Tuning a nanobody against the FMN reductase NtaB

The site considered here on NtaB, an NADH-dependent FMN reductase from Alphaproteobacteria, posed a problem of mixed chemistry. Aromatic and aliphatic side chains lay among polar loops and charges of both signs, so a binder had to cover greasy surface without stranding polar groups away from water.

The target sequence: MDPKDYRRALGSFPTGVTIVTAFDSNRQPWGLTANSFTSVSLEPPVISVCIAKTGRAFSTLANTSSFAVNILAADQKDLALHFASNVENRFDGTLWHANTEGAPLLPGASAQLDCTVRARIDAEDHEILLGLVENYTHQPGAPLVYCRGTFFAAPQPEIPA

The starting nanobody: EVQLVESGGGQVETGGSLRLSCQASGSSFSTYGMAWFRQRPGKEREFVATISWDGSYTTYGSSVKGRFTISRDNAKSTVYLQMNSLKPEDTAVYYCYADLEFFDSWGQGTQVTVSS

In silico complex, binder last:
Amino acid sequence: MDPKDYRRALGSFPTGVTIVTAFDSNRQPWGLTANSFTSVSLEPPVISVCIAKTGRAFSTLANTSSFAVNILAADQKDLALHFASNVENRFDGTLWHANTEGAPLLPGASAQLDCTVRARIDAEDHEILLGLVENYTHQPGAPLVYCRGTFFAAPQPEIPA
Amino acid sequence: EVQLVESGGGQVETGGSLRLSCQASGSSFSTYGMAWFRQRPGKEREFVATISWDGSYTTYGSSVKGRFTISRDNAKSTVYLQMNSLKPEDTAVYYCYADLEFFDSWGQGTQVTVSS
């Protein structure tokens, strides 16, 4: 299997874009851009994200009991690129806040899902992190989409007069 | 953007050893995982080895396990592949790979030739 071609094939599936955030063991905010988010269950409200075992985010999340999923709005492409980049201090200069006992939340996101870790599932070169959604917010507007290496705004239907 | 440059390729006799290096540039090397892949003549690229950001987690392809060792020096932004007990079947172009999770990056490759 050619890994470059396989990754291109996977890119044919359009996704939303998220930033997964948590506090590290020193209570410093940490996060990474991901497009592996999936809704799993409504009752109880469970979601999943996939985290690469080789990345620093995996080590950071390994001992945390809470994390958040920030579903990005169309105007947050630069934030997505920043948290997908290899800069060392991604939160340096980034606005964020947290609820009591919650993970870092990013302002302006289309939705914020504040989660406790429900399960960690070994999935070869990734871990599937299941989160129980404790609190959430969302707002109207076009979300950010990623497909075939390109970010764009989700199309908005024309509103009838 | 991460740019990757492999070096250390060349010709070596069967049973010999060779050490490949991959120099990363641009951004913080210590935040992402690294891997080596290879492409043998007429074959697709195949996995060789991977190493986590801090070096604590490594995996190897079955054909190289016990003979090859991946390592990294984060102070020098470099990942290495120590190749021992080389066989003619190890003849390939070896590629360095950076797993930035959302994006990825590939080096241009270095040729390794194992003569009998």
């Amino acid at each position: 299997m050619d890994p470059k071609d396989y990754r291109r094939a996977l890119g044919s599936f359009p996704t939303g874009v998220t930033i997964v955030t948590a506090f590290d063991s020193n209570r410093q905010p940490w996060g990474l851009t991901a497009n592996s988010f999936t809704s799993v269950s409504l009752e109880p409200p469970v979601i999943s994200v996939c985290i690469a075992k080789t990345g620093r985010a995996f080590s950071t999340l390994a001992n945390t009991s809470s994390f958040a999923v920030n579903i990005l709005a169309a105007d947050q492409k630069d934030l997505a690129l920043h948290f997908a980049s290899n800069v060392e201090n991604r939160f340096d200069g980034t606005l964020w806040h947290a609820n009591t006992e919650g993970a870092p939340l990013l302002p302006g996101a289309s939705a914020q899902l504040d989660c406790t870790v429900r399960a960690r599932i070994d999935a070869e070169d990734h871990e599937i992190l299941l989160g129980l959604v404790e609190n959430y917010t969302h707002q109207p507007g076009a979300p950010l989409v990623y497909c075939r290496g390109t970010f764009f705004a989700a199309p908005q239907p024309e509103i009838p007069a | 953007e991460v740019q990757l440059v492999e070096s250390g390729g060349g010709q070596v006799e069967t049973g010999g050893s060779l050490r490949l290096s991959c120099q990363a540039s641009g951004s913080s090397f210590s935040t992402y995982g690294m891997a080596w892949f290879r492409q043998r003549p007429g074959k697709e690229r195949e996995f060789v080895a991977t190493i986590s950001w801090d070096g604590s987690y490594t995996t190897y392809g079955s054909s190289v396990k016990g003979r090859f060792t991946i390592s990294r020096d984060n102070a020098k932004s470099t990942v290495y592949l120590q190749m021992n007990s080389l066989k003619p079947e190890d003849t390939a172009v070896y590629y360095c790979y950076a797993d930035l999770e959302f994006f990825d990056s590939w080096g241009q490759g270095t040729q390794v030739t194992v003569s009998s």

Residues were numbered sequentially along each chain, not by an antibody scheme. All structures and effects on binding were computed, not measured. Each mutant was built from, and compared with, the current lead, the best design up to that point.

The first mutant carried p.Phe103Arg in CDR3, where the phenylalanine had rested on the target's Leu81 and Ala84. The change was predicted to be a large loss for binding. No reliable complex emerged, probably because a charged group suited this nonpolar patch poorly.

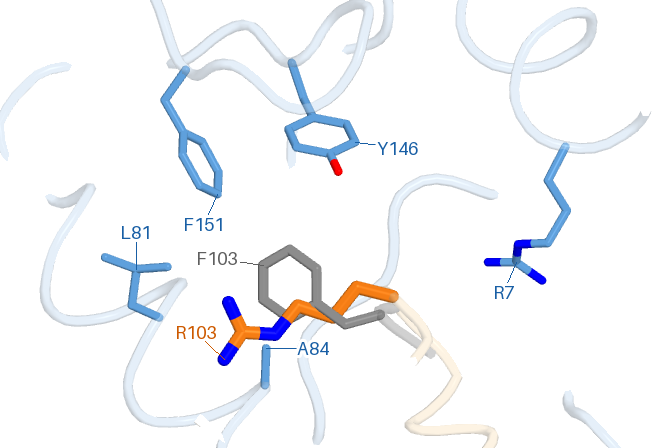
The p.Phe103Arg change near target Leu81, Ala84, Tyr146 and Phe151, with the old side chain gray, the new one orange and target residues blue. The close-ups each come from a single predicted structure, whose polar contacts are dashed; the text counts only contacts that most of the models share.

In CDR1, p.Thr31Tyr replaced a residue whose backbone hydrogen-bonded to that of the target's Arg56. According to the prediction, this mutant bound about as well as the current lead, which was retained. The tyrosine kept that bond, lay against the target's Arg56, Val87, Glu88 and Arg90, and hydrogen-bonded to the Glu88 backbone. The binder's Ser28 lost its contact with Glu88, perhaps offsetting these additions.

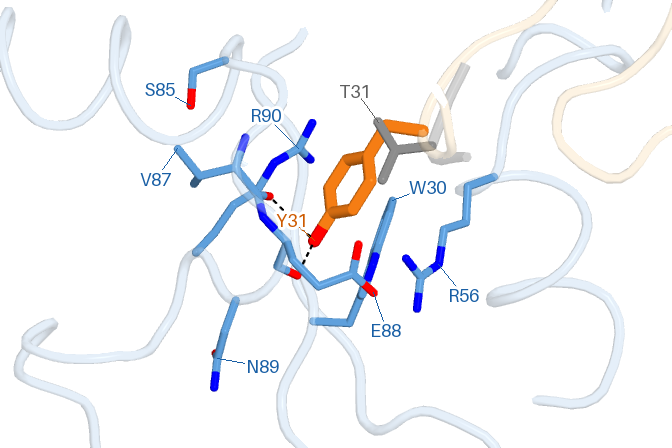
The p.Thr31Tyr change near target Arg56, Val87, Glu88 and Arg90.

Next, p.Thr31Leu, p.Gly33Pro and p.Glu101Ile were combined. Besides the backbone bond at position 31, the binder's Gly33 had grazed target Thr54, while its Glu101 had touched target Ala52 and bonded through its backbone to target Arg7. The mutant was predicted to bind far less strongly and was dropped. Its placement was uncertain, and no single change could be blamed.

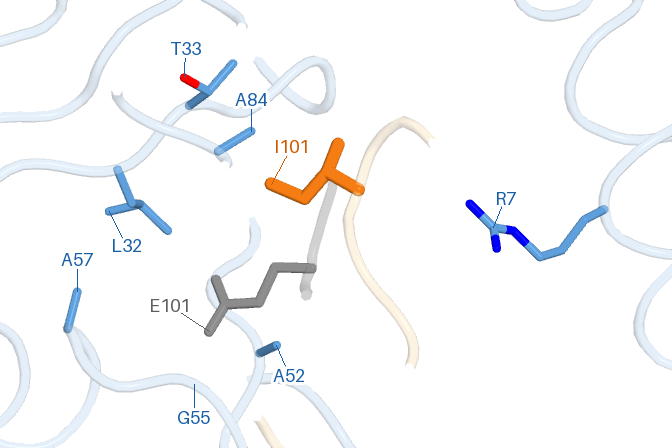
The p.Glu101Ile change near target Arg7, Leu32 and Ala52.

The change p.Ser28Ala altered a CDR1 residue that touched the target's Glu88 and shared a backbone hydrogen bond with its Asn86. Relative to the current lead, it made a roughly equivalent binder in the model and was not kept. Alanine preserved the bond and leaned on target Asn86 and Val87, suggesting that the serine hydroxyl was dispensable.

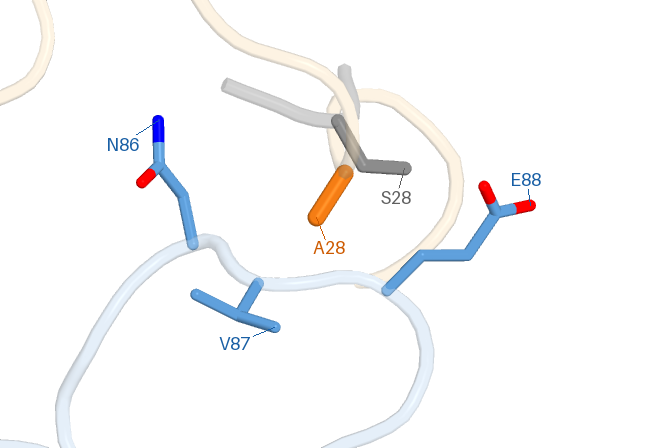
The p.Ser28Ala change near target Asn86, Val87 and Glu88.

With p.Glu101Leu, the CDR3 glutamate that met target Arg7 and Ala52 was changed alone. Scoring suggested much poorer binding. No dependable pose was found, although leucine could in principle have made the same backbone bond. The glutamate's polarity or shape apparently mattered, a possible explanation for the earlier triple mutant too.

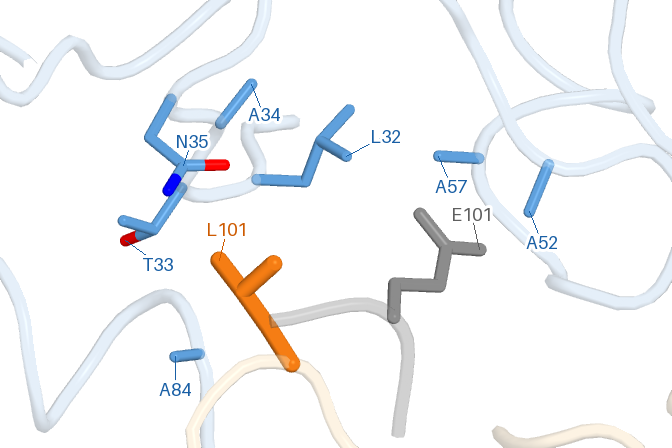
The p.Glu101Leu change near target Leu32, Thr33, Asn35 and Ala52.

In CDR2, p.Ser52Asp replaced a small residue lying against the target's Thr54. This was a large predicted loss for binding. The mutant could not be placed with confidence, perhaps because a carboxylate was costly to bury in so close a contact.

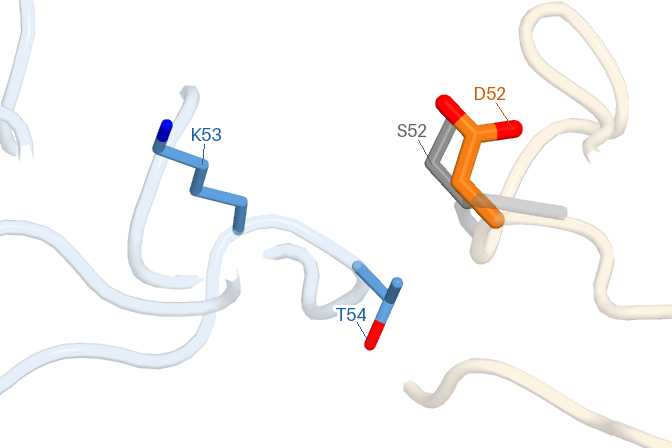
The p.Ser52Asp change near target Lys53 and Thr54.

Another mutant combined p.Tyr32Phe, p.Asp99Glu and p.Asp104Ile. The tyrosine had contacted target Asn86, the binder's Asp99 had brushed target Ala52 and Thr54, and its Asp104 had formed a salt bridge with target Arg7. According to the prediction, the mutant bound far worse than the current lead. It gave no trustworthy complex. Removing the salt bridge was a plausible cause, but that change was never isolated.

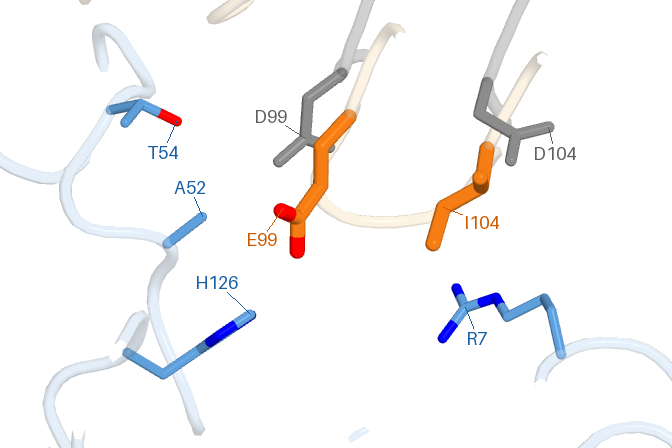
The p.Asp104Ile and p.Asp99Glu changes near target Arg7, Ala52 and Thr54.

Three serines were then replaced through p.Ser28Gly, p.Ser30Asn and p.Ser52Ala. Ser28 had engaged target Asn86 and Glu88, Ser30 had only skimmed target Arg56 and Glu88, and Ser52 had rested on target Thr54. The mutant was predicted to bind more strongly and became the current lead. The new Asn30 hydrogen-bonded to target Glu88, the new Ala52 stayed against target Thr54, and Gly28 made little contact. Elsewhere, the binder's Thr31 reached target Trp30 and its Asp99 bonded to target Thr54, though its Phe102 lost a backbone bond to target Arg7. The longer amide at position 30 may have helped, but the credit belonged to the set.

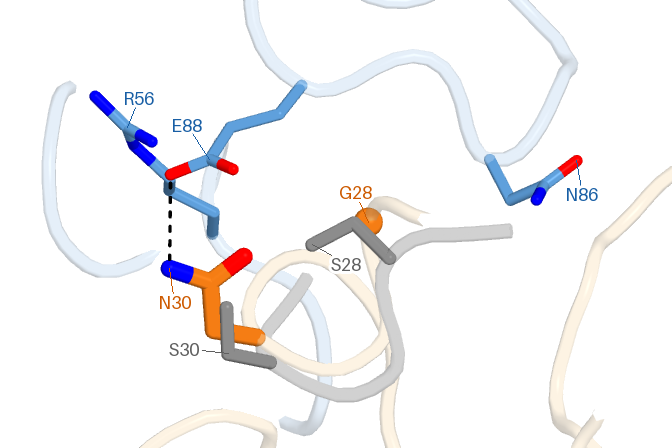
The p.Ser28Gly and p.Ser30Asn changes near target Arg56, Asn86 and Glu88.

The change p.Thr50Lys lengthened a CDR2 residue that had scarcely reached the target's Thr54. It made the nanobody a better predicted binder and was carried forward. The lysine lay along Thr54 and formed a salt bridge with the target's Asp125. Its long chain and terminal positive charge probably served both neighbours at once.

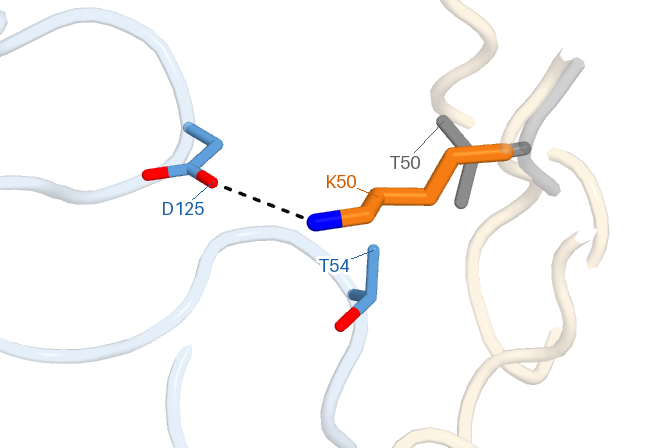
The p.Thr50Lys change near target Thr54 and Asp125.

The following mutant joined p.Asp54Lys, p.Leu100Val and p.Phe102Leu. The binder's Asp54 had lightly touched target Ser59, and its Leu100 had grazed target Arg7 and Ala84 to Asn86. Its Phe102 had nestled among target Thr33, Ala34, Asn35, Ala84, Tyr146 and Phe151. Scoring suggested far poorer binding. With no credible pose, the charge reversal could not be separated from the two smaller hydrophobic side chains.

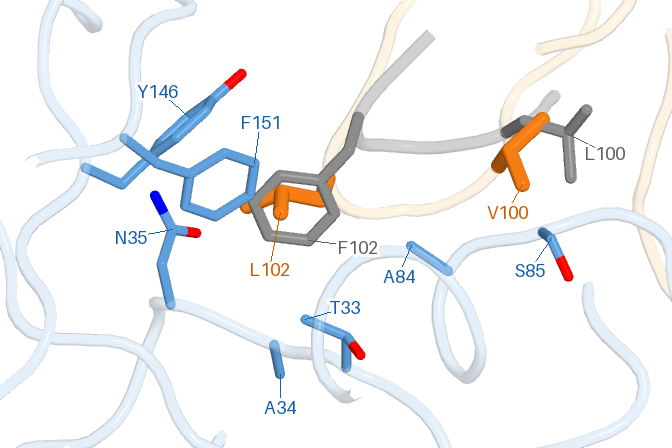
The p.Phe102Leu and p.Leu100Val changes near target Asn35, Ala84, Ser85, Tyr146 and Phe151.

Then p.Phe102Leu was made alone, removing the ring from that same pocket. It was a predicted gain for binding and gave the new current lead. Leucine gave up target Thr33 and Ala34, kept Asn35, Ala84, Tyr146 and Phe151, and restored the backbone bond to Arg7. The binder's Leu100 settled against target Ser85, and its Glu101 bonded to the backbone of target Ala52, although its Asp99 lost the bond to target Thr54. The smaller side chain seemed to let CDR3 seat better. The preceding loss therefore pointed to p.Asp54Lys, p.Leu100Val or the combination.

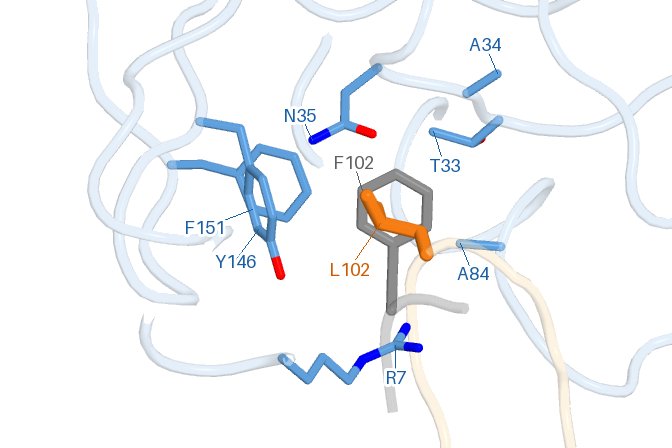
The p.Phe102Leu change near target Arg7, Asn35, Ala84, Tyr146 and Phe151.

The change p.Ala52Lys replaced the binder's methyl group against target Thr54. According to the prediction, this mutant bound much worse than the current lead. The new lysine still touched Thr54, but the binder's Lys50 lost both that contact and its salt bridge to target Asp125. Crowding or repulsion between the lysines was a likely cause. Together with the aspartate result, this suggested a position best kept small and uncharged.

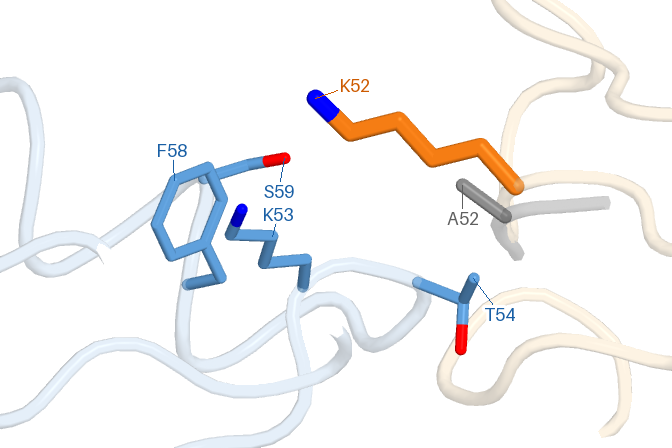
The p.Ala52Lys change near target Lys53, Thr54, Phe58 and Ser59.

In CDR1, p.Ser27Leu altered a residue whose backbone hydrogen-bonded to the target's Asn86. The mutant was expected to bind far less strongly. The bond survived, leucine added no packing, and the binder's Glu101 lost its packing against target Ala52, while other CDR1 contacts appeared. These shifts did not explain so large a loss.

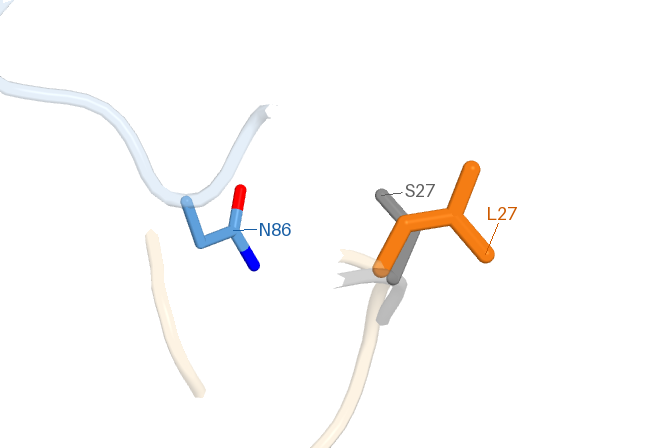
The p.Ser27Leu change near target Asn86.

With p.Leu100Glu, a charge replaced the CDR3 leucine lying against target Ser85 and Asn86. Relative to the current lead, this made a much poorer binder in the model. Glutamate only brushed target Arg7 and Asn86, forming no salt bridge, and the binder's Val2 and Thr31 lost packing contacts. Leucine had probably supplied a nonpolar cushion for this target loop that a carboxylate could not.

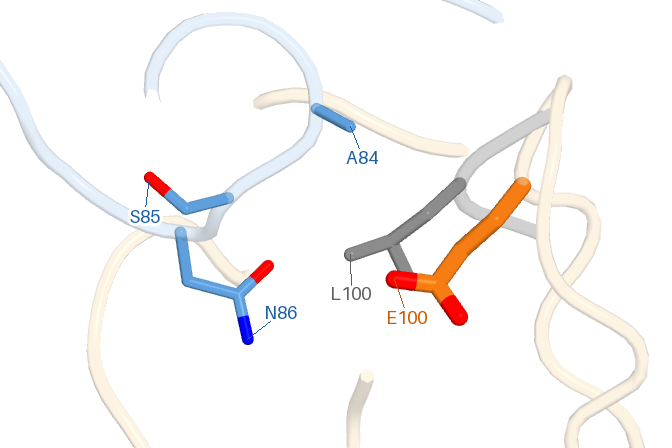
The p.Leu100Glu change near target Ala84, Ser85 and Asn86.

The change p.Thr31Ile replaced a threonine that by now touched target Trp30 and Glu88. Scoring suggested essentially unchanged binding, so the current lead stayed. Isoleucine kept those contacts, added target Arg56 and Asn86, and made a backbone bond with Arg56. As with tyrosine, the position seemed to tolerate bulk without rewarding it.

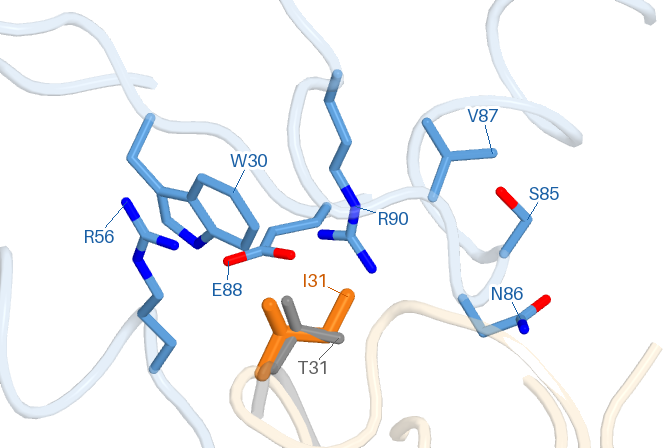
The p.Thr31Ile change near target Trp30, Arg56, Asn86 and Glu88.

In CDR2, p.Asp54Gln neutralized a residue that had made only glancing contact with target Ser59. It was a large predicted loss for binding. Glutamine found no stable partner, and CDR1 contacts around target Asn86 were reshuffled. Direct contacts offered little explanation. The aspartate may have supported the loop's shape or charge balance, which would also fit the earlier mutant with lysine here.

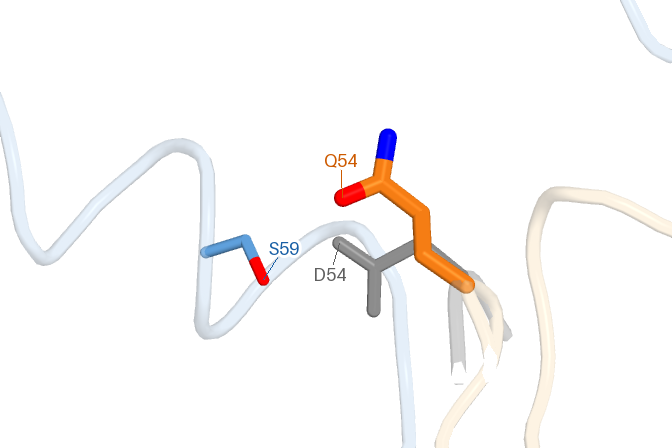
The p.Asp54Gln change near target Ser59.

A further mutant combined p.Asn30Ser, p.Ala52Ser and p.Glu101Ile. The asparagine had bonded to target Glu88, and the alanine had touched target Thr54. The glutamate had contacted target Leu32 and Ala52, with hydrogen bonds to Arg7 and the Ala52 backbone. According to the prediction, the mutant bound far worse than the current lead. No reliable pose resulted. Both serines had been present in the starting design, so suspicion fell on losing Glu101, although the changes were not separated.

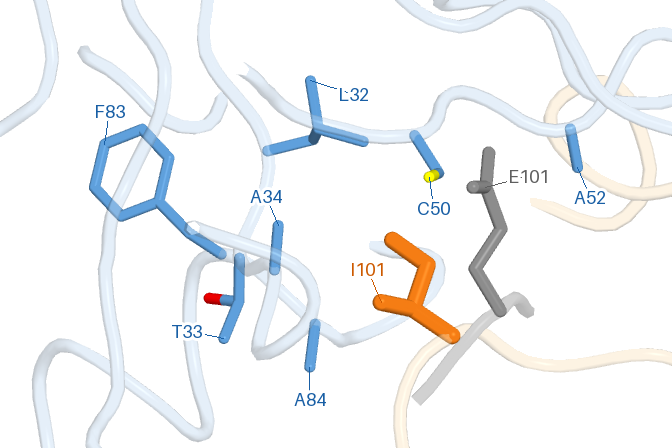
The p.Glu101Ile change near target Leu32, Thr33, Ala52 and Ala84.

The best design overall thus carried p.Ser28Gly, p.Ser30Asn, p.Thr50Lys, p.Ser52Ala and p.Phe102Leu. It was predicted to bind far better than the starting nanobody, with a confidently modelled interface.

Its sequence: EVQLVESGGGQVETGGSLRLSCQASGSGFNTYGMAWFRQRPGKEREFVAKIAWDGSYTTYGSSVKGRFTISRDNAKSTVYLQMNSLKPEDTAVYYCYADLELFDSWGQGTQVTVSS

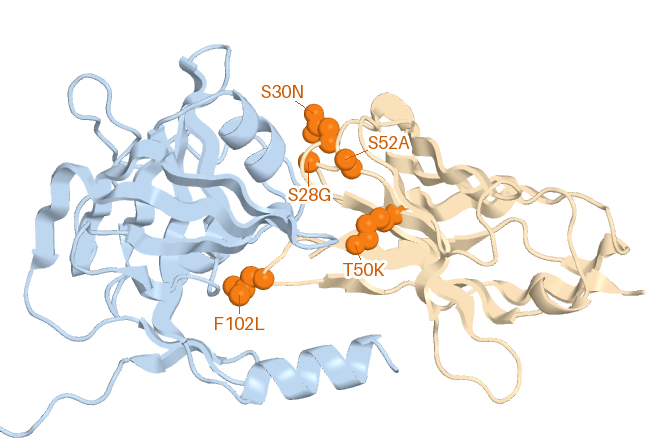
The final complex, with the target pale blue, the binder pale orange and side chains that differ from the start shown as orange spheres.

The predictions favored a CDR3 with hydrophobic side chains in defined places: Leu100 against target Ser85 and Asn86, leucine over phenylalanine at 102 beside target Tyr146 and Phe151, and Phe103 on target Leu81 and Ala84. They also favored keeping the binder's Glu101 and, less certainly, its Asp104 opposite target Arg7. In CDR2 they favored Lys50 reaching target Asp125, a small neutral residue at 52, and aspartate at 54. In CDR1 they favored serine at 27 and, as part of a set, Asn30 facing target Glu88, while positions 28 and 31 were more forgiving. The binder's Trp53 against target Thr54 to Arg56, and its framework contacts with the target's N-terminus, persisted but were never varied. The changes to avoid, by these predictions, were charges at binder positions 52, 100 and 103, aliphatic replacements for Glu101, leucine at 27, and replacing Asp54 merely because it made little contact.